# A nanobody against the helical face of an actinomycete monooxygenase

A tyrosine sits on one of the helices of our target, a monooxygenase from Actinomycetes, offering both a ring to pack against and a hydroxyl for hydrogen bonding. The surrounding site is mostly helical and mixes polar and charged side chains with a proline and an isoleucine.

Target sequence: MLGLTVRWSLADAADGVEDRLATYVAETSHARFTGMAGLRFKIWRMVRGEWFEGCYVFATDEARAEFERTFTEGADTSPGSQIIGSSPILIEACDIVAVAEGWDGFAATPRC

Starting nanobody (VHH), 112 residues: EVQLVESGGGLVQAGGSLRLSCVASGIDIETYFTAWYRQPPGNERDWVATIFKDMTFYADSVKGRFTVSRDNAKNTLYLQMNSLEPEDTATYYCWDVEDQIWGQGTLVTVSS

The predicted pose of the binder on its target:
């Protein structure tokens, strides 16, 4: 399984959590994952007021399993959990059936 | 090169106060997710407090007694510890979450 999904609920989070998460991603987390060995890519996703999610695609099952183990051990004190005020509601390995790259997806993604 | 140097540890009586400092170089403390951890004698490191931008987070065991802050001009992280108890005896570490770099530690001993 090359995919990992980590989701938090935002339903009970304090006002302004979405902007604080966006700031954390833009200023800190994006740089951590840019160029990370064993990771093909990561997407941060959100529905405001409902959930925040990290979606990972790894190069190998071993890379995914090691990241998942390490993340799960520290999940309650992770930056996402501290900003949100609660632990992830989902940490789930999955198969990546396919990834399609459209023509507009070949450019480097700017920070934020 | 990233470097974190803790200072301000020492011997203090129960009920007393102490302020720890962590001087950072190679990172900008304002924009990094940084934390204090402590390691009681013979035990694992425990999370104490975290700061990022204007957000602060505390372990339940120190809430109301400890305050984390920073001085951006000095690139320095602080931990103000009040109402100290013998259970607070530990080596205190500064932690750069993003680069996974520890400081050398500073010993705090709280006598009864």
């Amino acid at each position: 399984m090359l995919g990992l999904t980590v989701r938090w609920s935002l339903a009970d989070a304090a006002d302004g959590v979405e902007d604080r998460l966006a700031t954390y991603v833009a200023e800190t987390s994006h740089a951590r994952f840019t160029g990370m060995a064993g990771l093909r890519f990561k997407i941060w996703r959100m529905v405001r007021g409902e959930w925040f999610e990290g979606c990972y695609v790894f190069a190998t099952d071993e890379a995914r399993a090691e990241f998942e183990r390490t993340f799960t051990e520290g999940a309650d004190t992770s930056p996402g959990s501290q900003i949100i005020g609660s632990s992830p509601i989902l940490i789930e390995a999955c198969d990546i059936v396919a990834v399609a790259e459209g023509w507009d997806g070949f450019a480097a993604t700017p920070r934020c | 090169e990233v470097q974190l140097v803790e200072s301000g540890g020492g011997l203090v009586q129960a009920g007393g106060s102490l302020r720890l400092s962590c001087v950072a170089s190679g990172i900008d403390i304002e924009t990094y997710f940084t934390a204090w951890y402590r390691q009681p004698p013979g035990n694992e490191r425990d999370w104490v407090a975290t700061i990022f931008k204007d957000m602060t987070f505390y372990a339940d065991s120190v809430k109301g007694r400890f305050t984390v802050s920073r001085d951006n001009a000095k690139n320095t992280l602080y931990l103000q510890m009040n109402s100290l108890e013998p259970e607070d005896t530990a080596t205190y570490y500064c932690w750069d979450v993003e680069d996974q770099i520890w400081g050398q530690g500073t010993l705090v001993t709280v006598s009864s």

All structures and outcomes here come from computer prediction, and none has been measured in the laboratory. Numbering runs sequentially along each chain, without an antibody numbering scheme. Each variant mutates the nanobody and is compared with the running best, initially the starting sequence.

## CDR2 and the target's Q82 and I83

The first variant is F57W, in CDR2. The starting design cannot be placed reliably on the target, so F57 has no contacts we can describe. With this mutation, the nanobody is predicted to bind more tightly, and it becomes the running best. W57 packs against the target's Q82 and I83 and hydrogen-bonds to the Q82 backbone. Tryptophan has a broader ring than phenylalanine and an NH donor, which plausibly help to anchor the complex.

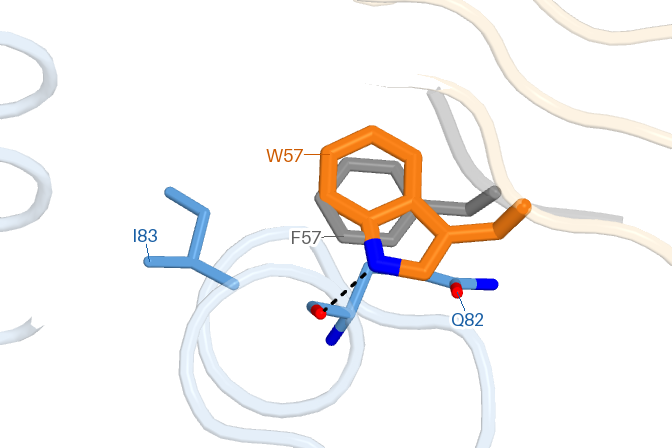
F57W beside the target's Q82 and I83, with the old side chain gray, the new one orange and target residues blue. Dashes in these pictures mark polar contacts in a single prediction; only those that persist from model to model count as bonds in the text.

## CDR3 and the target's T70, Y24 and T28

Q100L replaces a CDR3 glutamine that only grazes the target's T70. With Q100L installed, the nanobody is predicted to be an inferior binder. The complex no longer has a well-defined arrangement. So light a contact does not explain this, though the loop may prefer a polar residue here.

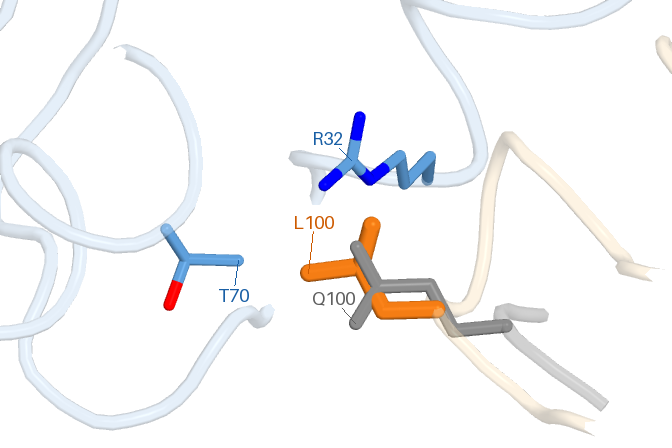
Q100L with the target's R32 and T70.

E98Y changes a glutamate that hydrogen-bonds to the target's Y24, the tyrosine introduced above, and packs against Y24 and T28. Applied to the running best, it strongly disfavors predicted binding. The model cannot settle on a pose. A rigid, bulky ring may fit poorly where a flexible acidic chain lay.

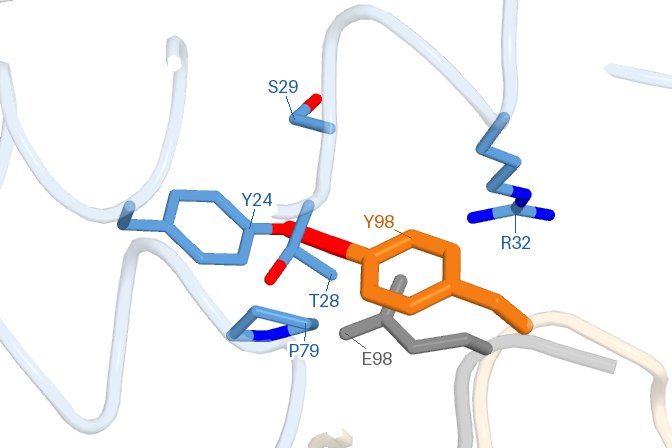
E98Y among the target's Y24, T28, S29, R32 and P79.

## CDR2 across the site

F52T/W57H shrinks two aromatic residues: F52, which rests on the target's Y24, and W57, which engages its Q82 and I83. Predicted affinity after this pair is greatly reduced. No dependable pose remains. Both mutations remove packing surface, a likely cause, but we cannot divide the blame between them.

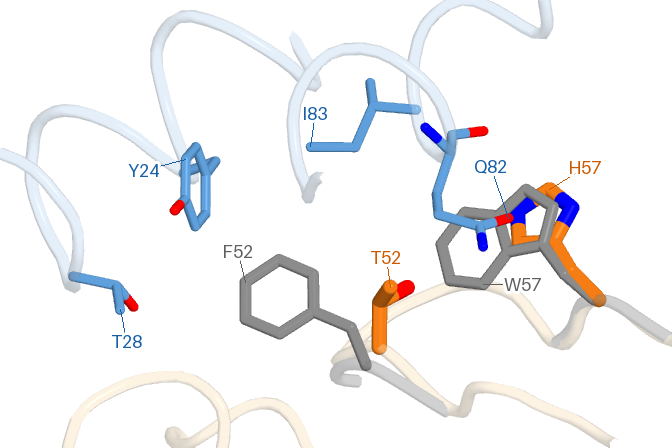
F52T/W57H laid onto the earlier design's pose, with the target's Y24, T28, Q82 and I83.

T50V/F52W swaps the hydroxyl of T50, a residue that brushes the target's Q82, for a methyl, and enlarges the ring lying on its Y24. The pair is predicted to be detrimental to binding. The nanobody's placement becomes uncertain. Tryptophan may be too large at 52, or the hydroxyl at 50 may matter; this variant cannot tell us which.

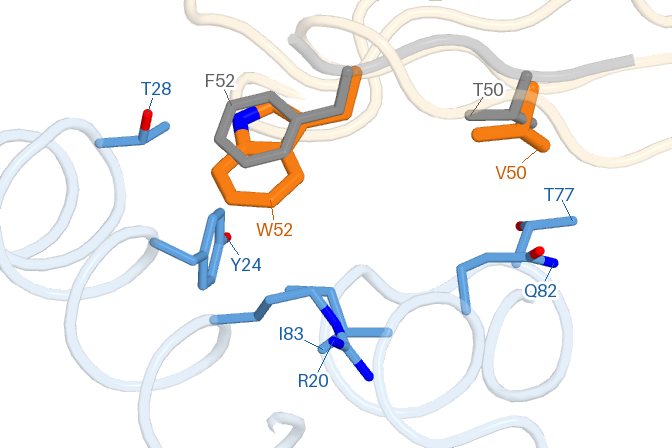
T50V/F52W with the target's R20, Y24, T28, T77, Q82 and I83.

F52N changes only the phenylalanine against the target's Y24. With it, the nanobody is expected to bind much less tightly. No clear binding mode emerges. Because this mutation stands alone, it shows that position 52 matters in its own right, probably because a short amide cannot replace ring-on-ring packing.

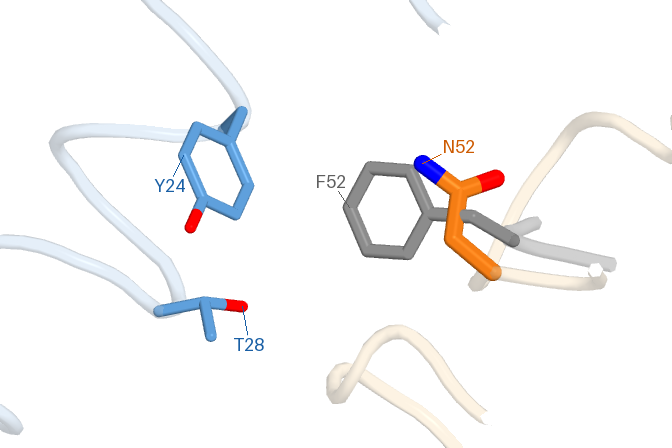
F52N next to the target's Y24 and T28.

## CDR1 between Y24 and P79

F33W enlarges a CDR1 residue that packs against the target's Y24, P79, Q82 and I83. This variant is predicted to bind more loosely. Its position on the target is unresolved. F33 is already surrounded, and there may be no room for a fused ring.

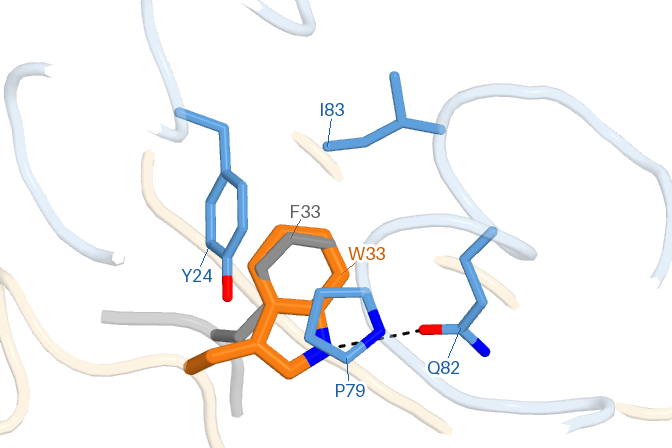
F33W among the target's Y24, P79, Q82 and I83.

F33L puts a smaller, aliphatic side chain among those same target residues. With F33L installed, the nanobody is predicted to be a roughly equivalent binder, and the running best keeps F33. Leucine touches the same neighbors, which suggests that hydrophobic fit matters more than aromaticity here.

Other contacts shift in the leucine variant. The nanobody's Y37 moves its hydrogen bond from the target's T77 to Q82, and F52 gains packing on T23 and T28. Meanwhile, the nanobody's W47 leaves T77, and its T31 loses a backbone hydrogen bond to T28.

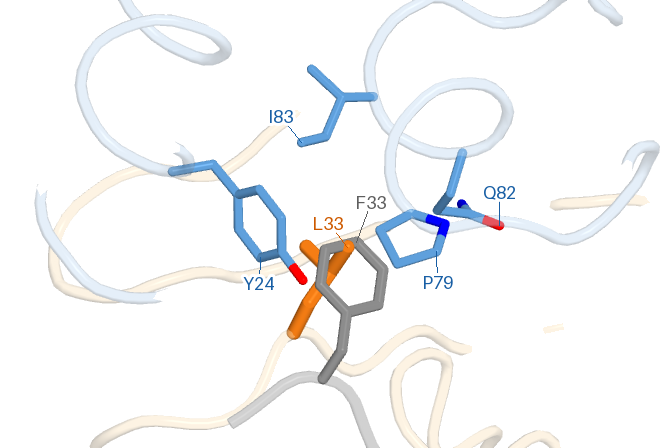
F33L among the target's Y24, P79, Q82 and I83.

## The target's R20 and E27

K53V/M55E alters two CDR2 residues: K53 forms a salt bridge with the target's E27, and M55 packs against its R20. Applied to the running best, the pair disfavors predicted binding. The model finds no convincing placement. Valine cannot form the salt bridge, and any attraction between the new glutamate and R20 seems not to compensate, although neither mutation is tested alone.

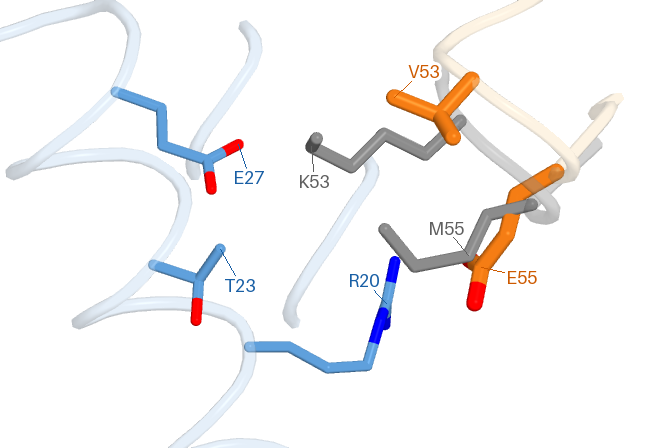
K53V/M55E with the target's R20, T23 and E27.

## CDR2 and CDR3 together

T50L/E98I introduces hydrophobic side chains at T50, lightly touching the target's Q82, and E98, which hydrogen-bonds to its Y24 and packs on Y24 and T28. Predicted affinity is sharply reduced. The pose is again indeterminate. Both positions face polar groups that may be poorly served by hydrocarbon, but their effects cannot be separated.

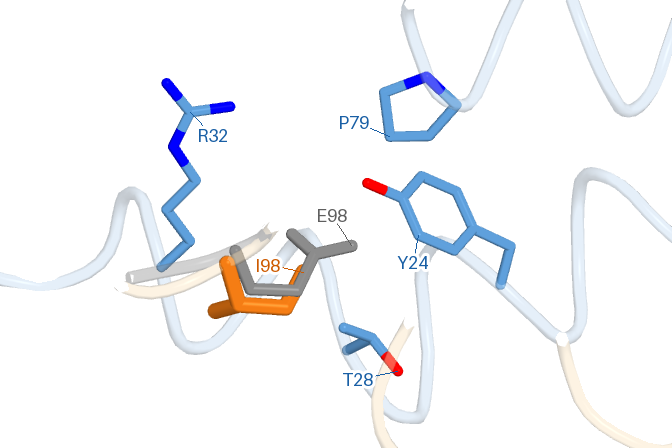
E98I from the T50L/E98I variant, laid onto the earlier design's pose, with the target's Y24, T28, R32 and P79.

F52Y/V97T adds a hydroxyl to the ring on the target's Y24 and another to the CDR3 residue packed on its P79. The pair is predicted to be highly beneficial for binding, and it joins F57W in the running best. Y52 keeps its contact with Y24 and now also packs against and hydrogen-bonds to the target's T28, while T97 stays on P79. The nanobody's M55 no longer packs on R20, nor its E98 on Y24. The new bond to T28 is an attractive explanation, but V97T may also contribute.

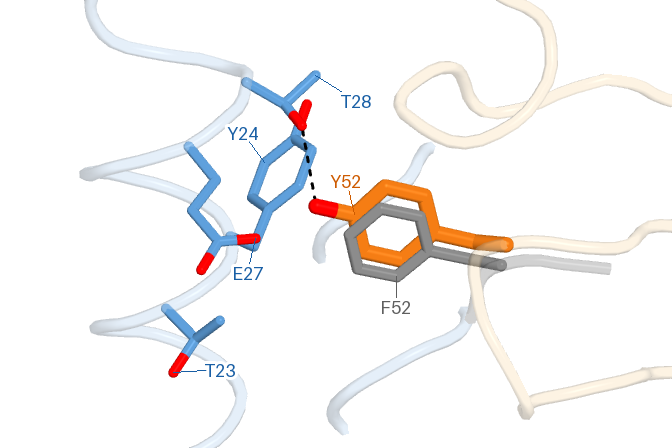
F52Y from the F52Y/V97T variant, with the target's T23, Y24, E27 and T28.

## Around the target's T28

In this running best, E98 hydrogen-bonds to the target's Y24, packs on T28 and makes a backbone hydrogen bond with R32. With E98P, the nanobody is expected to bind less tightly. The complex remains well defined, but P98 only packs against R32, while the nanobody's Q100 gains packing on the target's T70. Proline has less reach, lacks a backbone NH and constrains the loop, any of which could account for the decline.

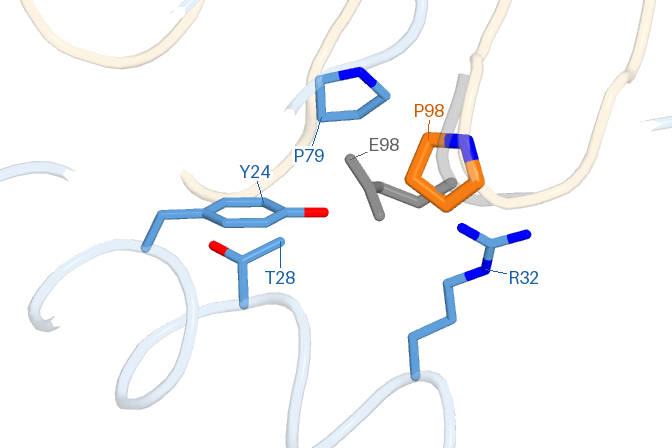
E98P with the target's Y24, T28, R32 and P79.

T31K lengthens and charges a CDR1 residue whose backbone hydrogen-bonds to the target's T28. This variant is predicted to bind about as well as the running best, so T31 stays. K31 makes the same bond, as is reasonable for a contact that does not use the side chain.

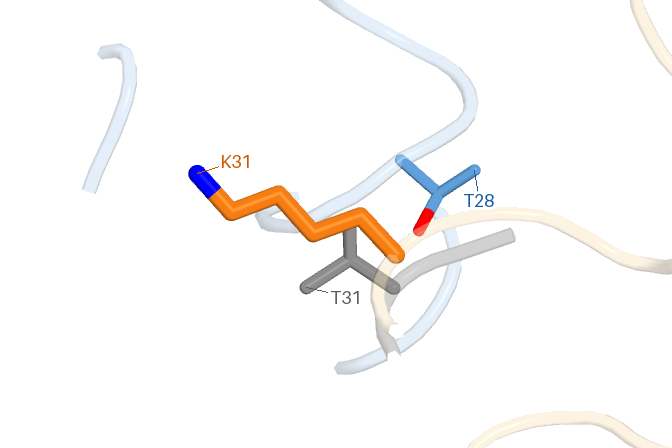
T31K beside the target's T28.

T50Q/Y52I changes T50, which now packs against and hydrogen-bonds to the target's Q82, along with Y52, which lies on its Y24 and T28 and hydrogen-bonds to the latter. With both installed, the nanobody is predicted to be a far inferior binder. It has no reliable pose. Isoleucine supplies neither ring nor hydroxyl, and glutamine may be too long for position 50; either or both could be responsible.

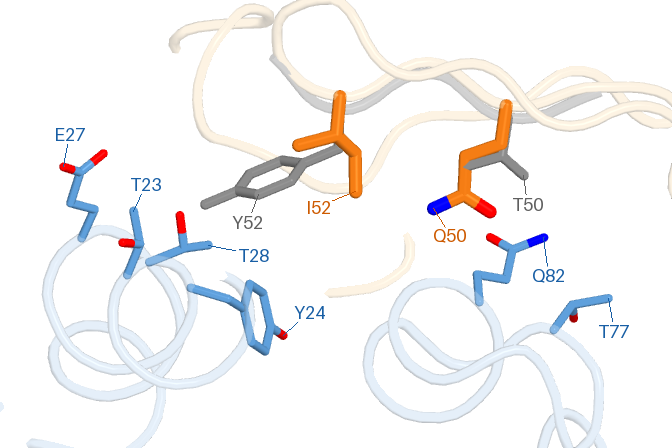
T50Q/Y52I laid onto the earlier design's pose, with the target's T23, Y24, E27, T28, T77 and Q82.

T31S removes a methyl group from the residue whose backbone bonds to the target's T28. In the prediction it is essentially neutral for binding, and it is not carried forward. The bond persists. Serine and lysine together suggest that this side chain has little role at the interface.

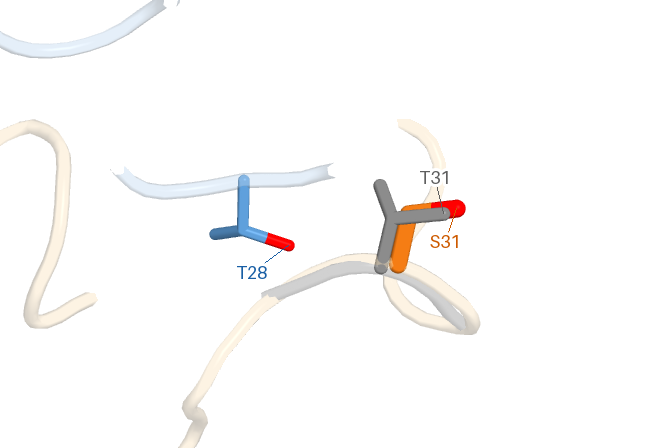
T31S beside the target's T28.

Y32H changes a CDR1 tyrosine that has no consistent contact with the target. Predicted affinity is improved, and H32 enters the running best. The histidine only skims the target's T28, and the nanobody's E98 loses its hydrogen bonds with Y24 and R32. These contacts do not explain the gain, which may arise indirectly through loop shape. They do suggest that E98's hydrogen bonds are dispensable, at least in this background.

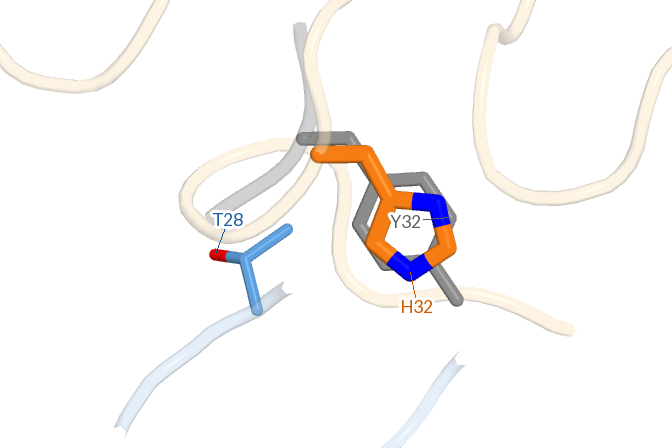
Y32H near the target's T28.

## The rings beside Y24

F33D puts a short acid in place of the ring now packed against the target's Y24, P79 and I83. It is predicted to be severely detrimental to binding. No trustworthy pose is found. Aspartate would give up packing and bury a charge among largely nonpolar neighbors, a reading consistent with the tolerance for leucine.

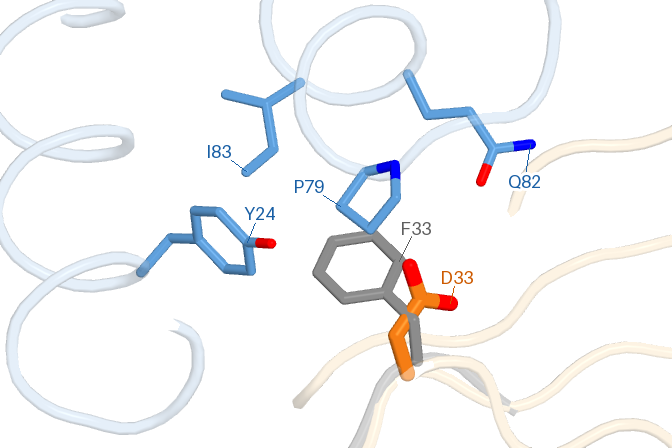
F33D laid onto the earlier design's pose, with the target's Y24, P79, Q82 and I83.

Y52Q replaces the tyrosine that packs on the target's Y24 and T28 and hydrogen-bonds to T28. With it, the nanobody is expected to bind less tightly. Q52 makes only a glancing contact with Y24, and the nanobody's K53 loses its packing against E27. The nanobody's T31 gains a hydrogen bond to T28, and its E98 regains packing and hydrogen bonding with Y24. These gains apparently cannot make up for the missing phenol ring.

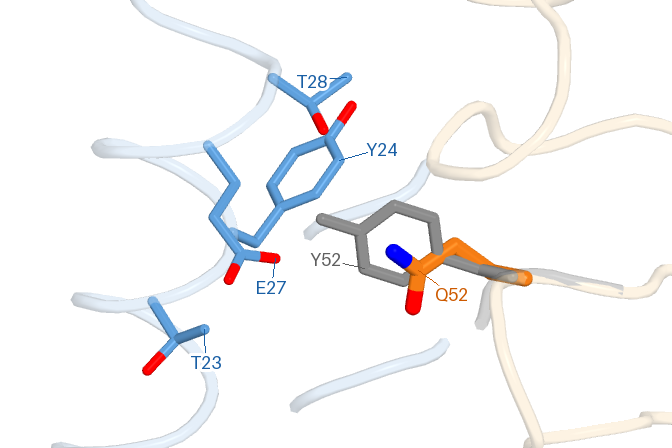
Y52Q with the target's T23, Y24, E27 and T28.

## The whole interface

The overall best design carries Y32H/F52Y/F57W/V97T. It has a confidently modelled interface and is predicted to bind far better than the starting nanobody.

Its sequence: EVQLVESGGGLVQAGGSLRLSCVASGIDIETHFTAWYRQPPGNERDWVATIYKDMTWYADSVKGRFTVSRDNAKNTLYLQMNSLEPEDTATYYCWDTEDQIWGQGTLVTVSS

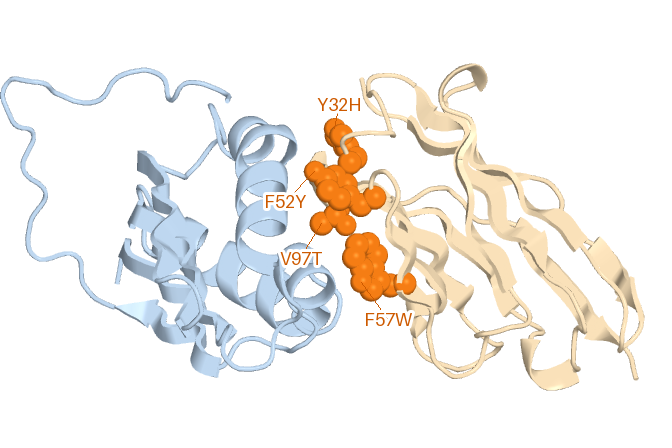
The final complex, with the target pale blue, the nanobody pale orange and side chains that differ from the start shown as orange spheres.

The predictions favor a binder that packs closely around the target's Y24, P79 and I83 and meets the neighboring polar groups. Position 33 calls for a medium-sized hydrophobic residue, phenylalanine or leucine. Position 52 calls for a single aromatic ring against Y24, with tyrosine, tested alongside V97T, also bonding to T28. At 57, tryptophan covers the target's Q82 and I83 and reaches the Q82 backbone.

Around this core, the favored design keeps T50 for the target's Q82, K53 for E27 and T97 for P79, although these positions were only changed in pairs. E98 packs against the target's T28 and R32, and the framework residues Y37 and W47 meet its T77. Position 31 works through its backbone and accepts threonine, serine or lysine. Histidine at 32 is preferred to tyrosine, for reasons that remain unclear.

The predictions argue against tryptophan or aspartate at 33, non-aromatic replacements at 52, tyrosine or proline at 98, and leucine at 100. This target appears to reward side chains sized to fit its nonpolar surfaces, with polar groups placed where it offers them a partner.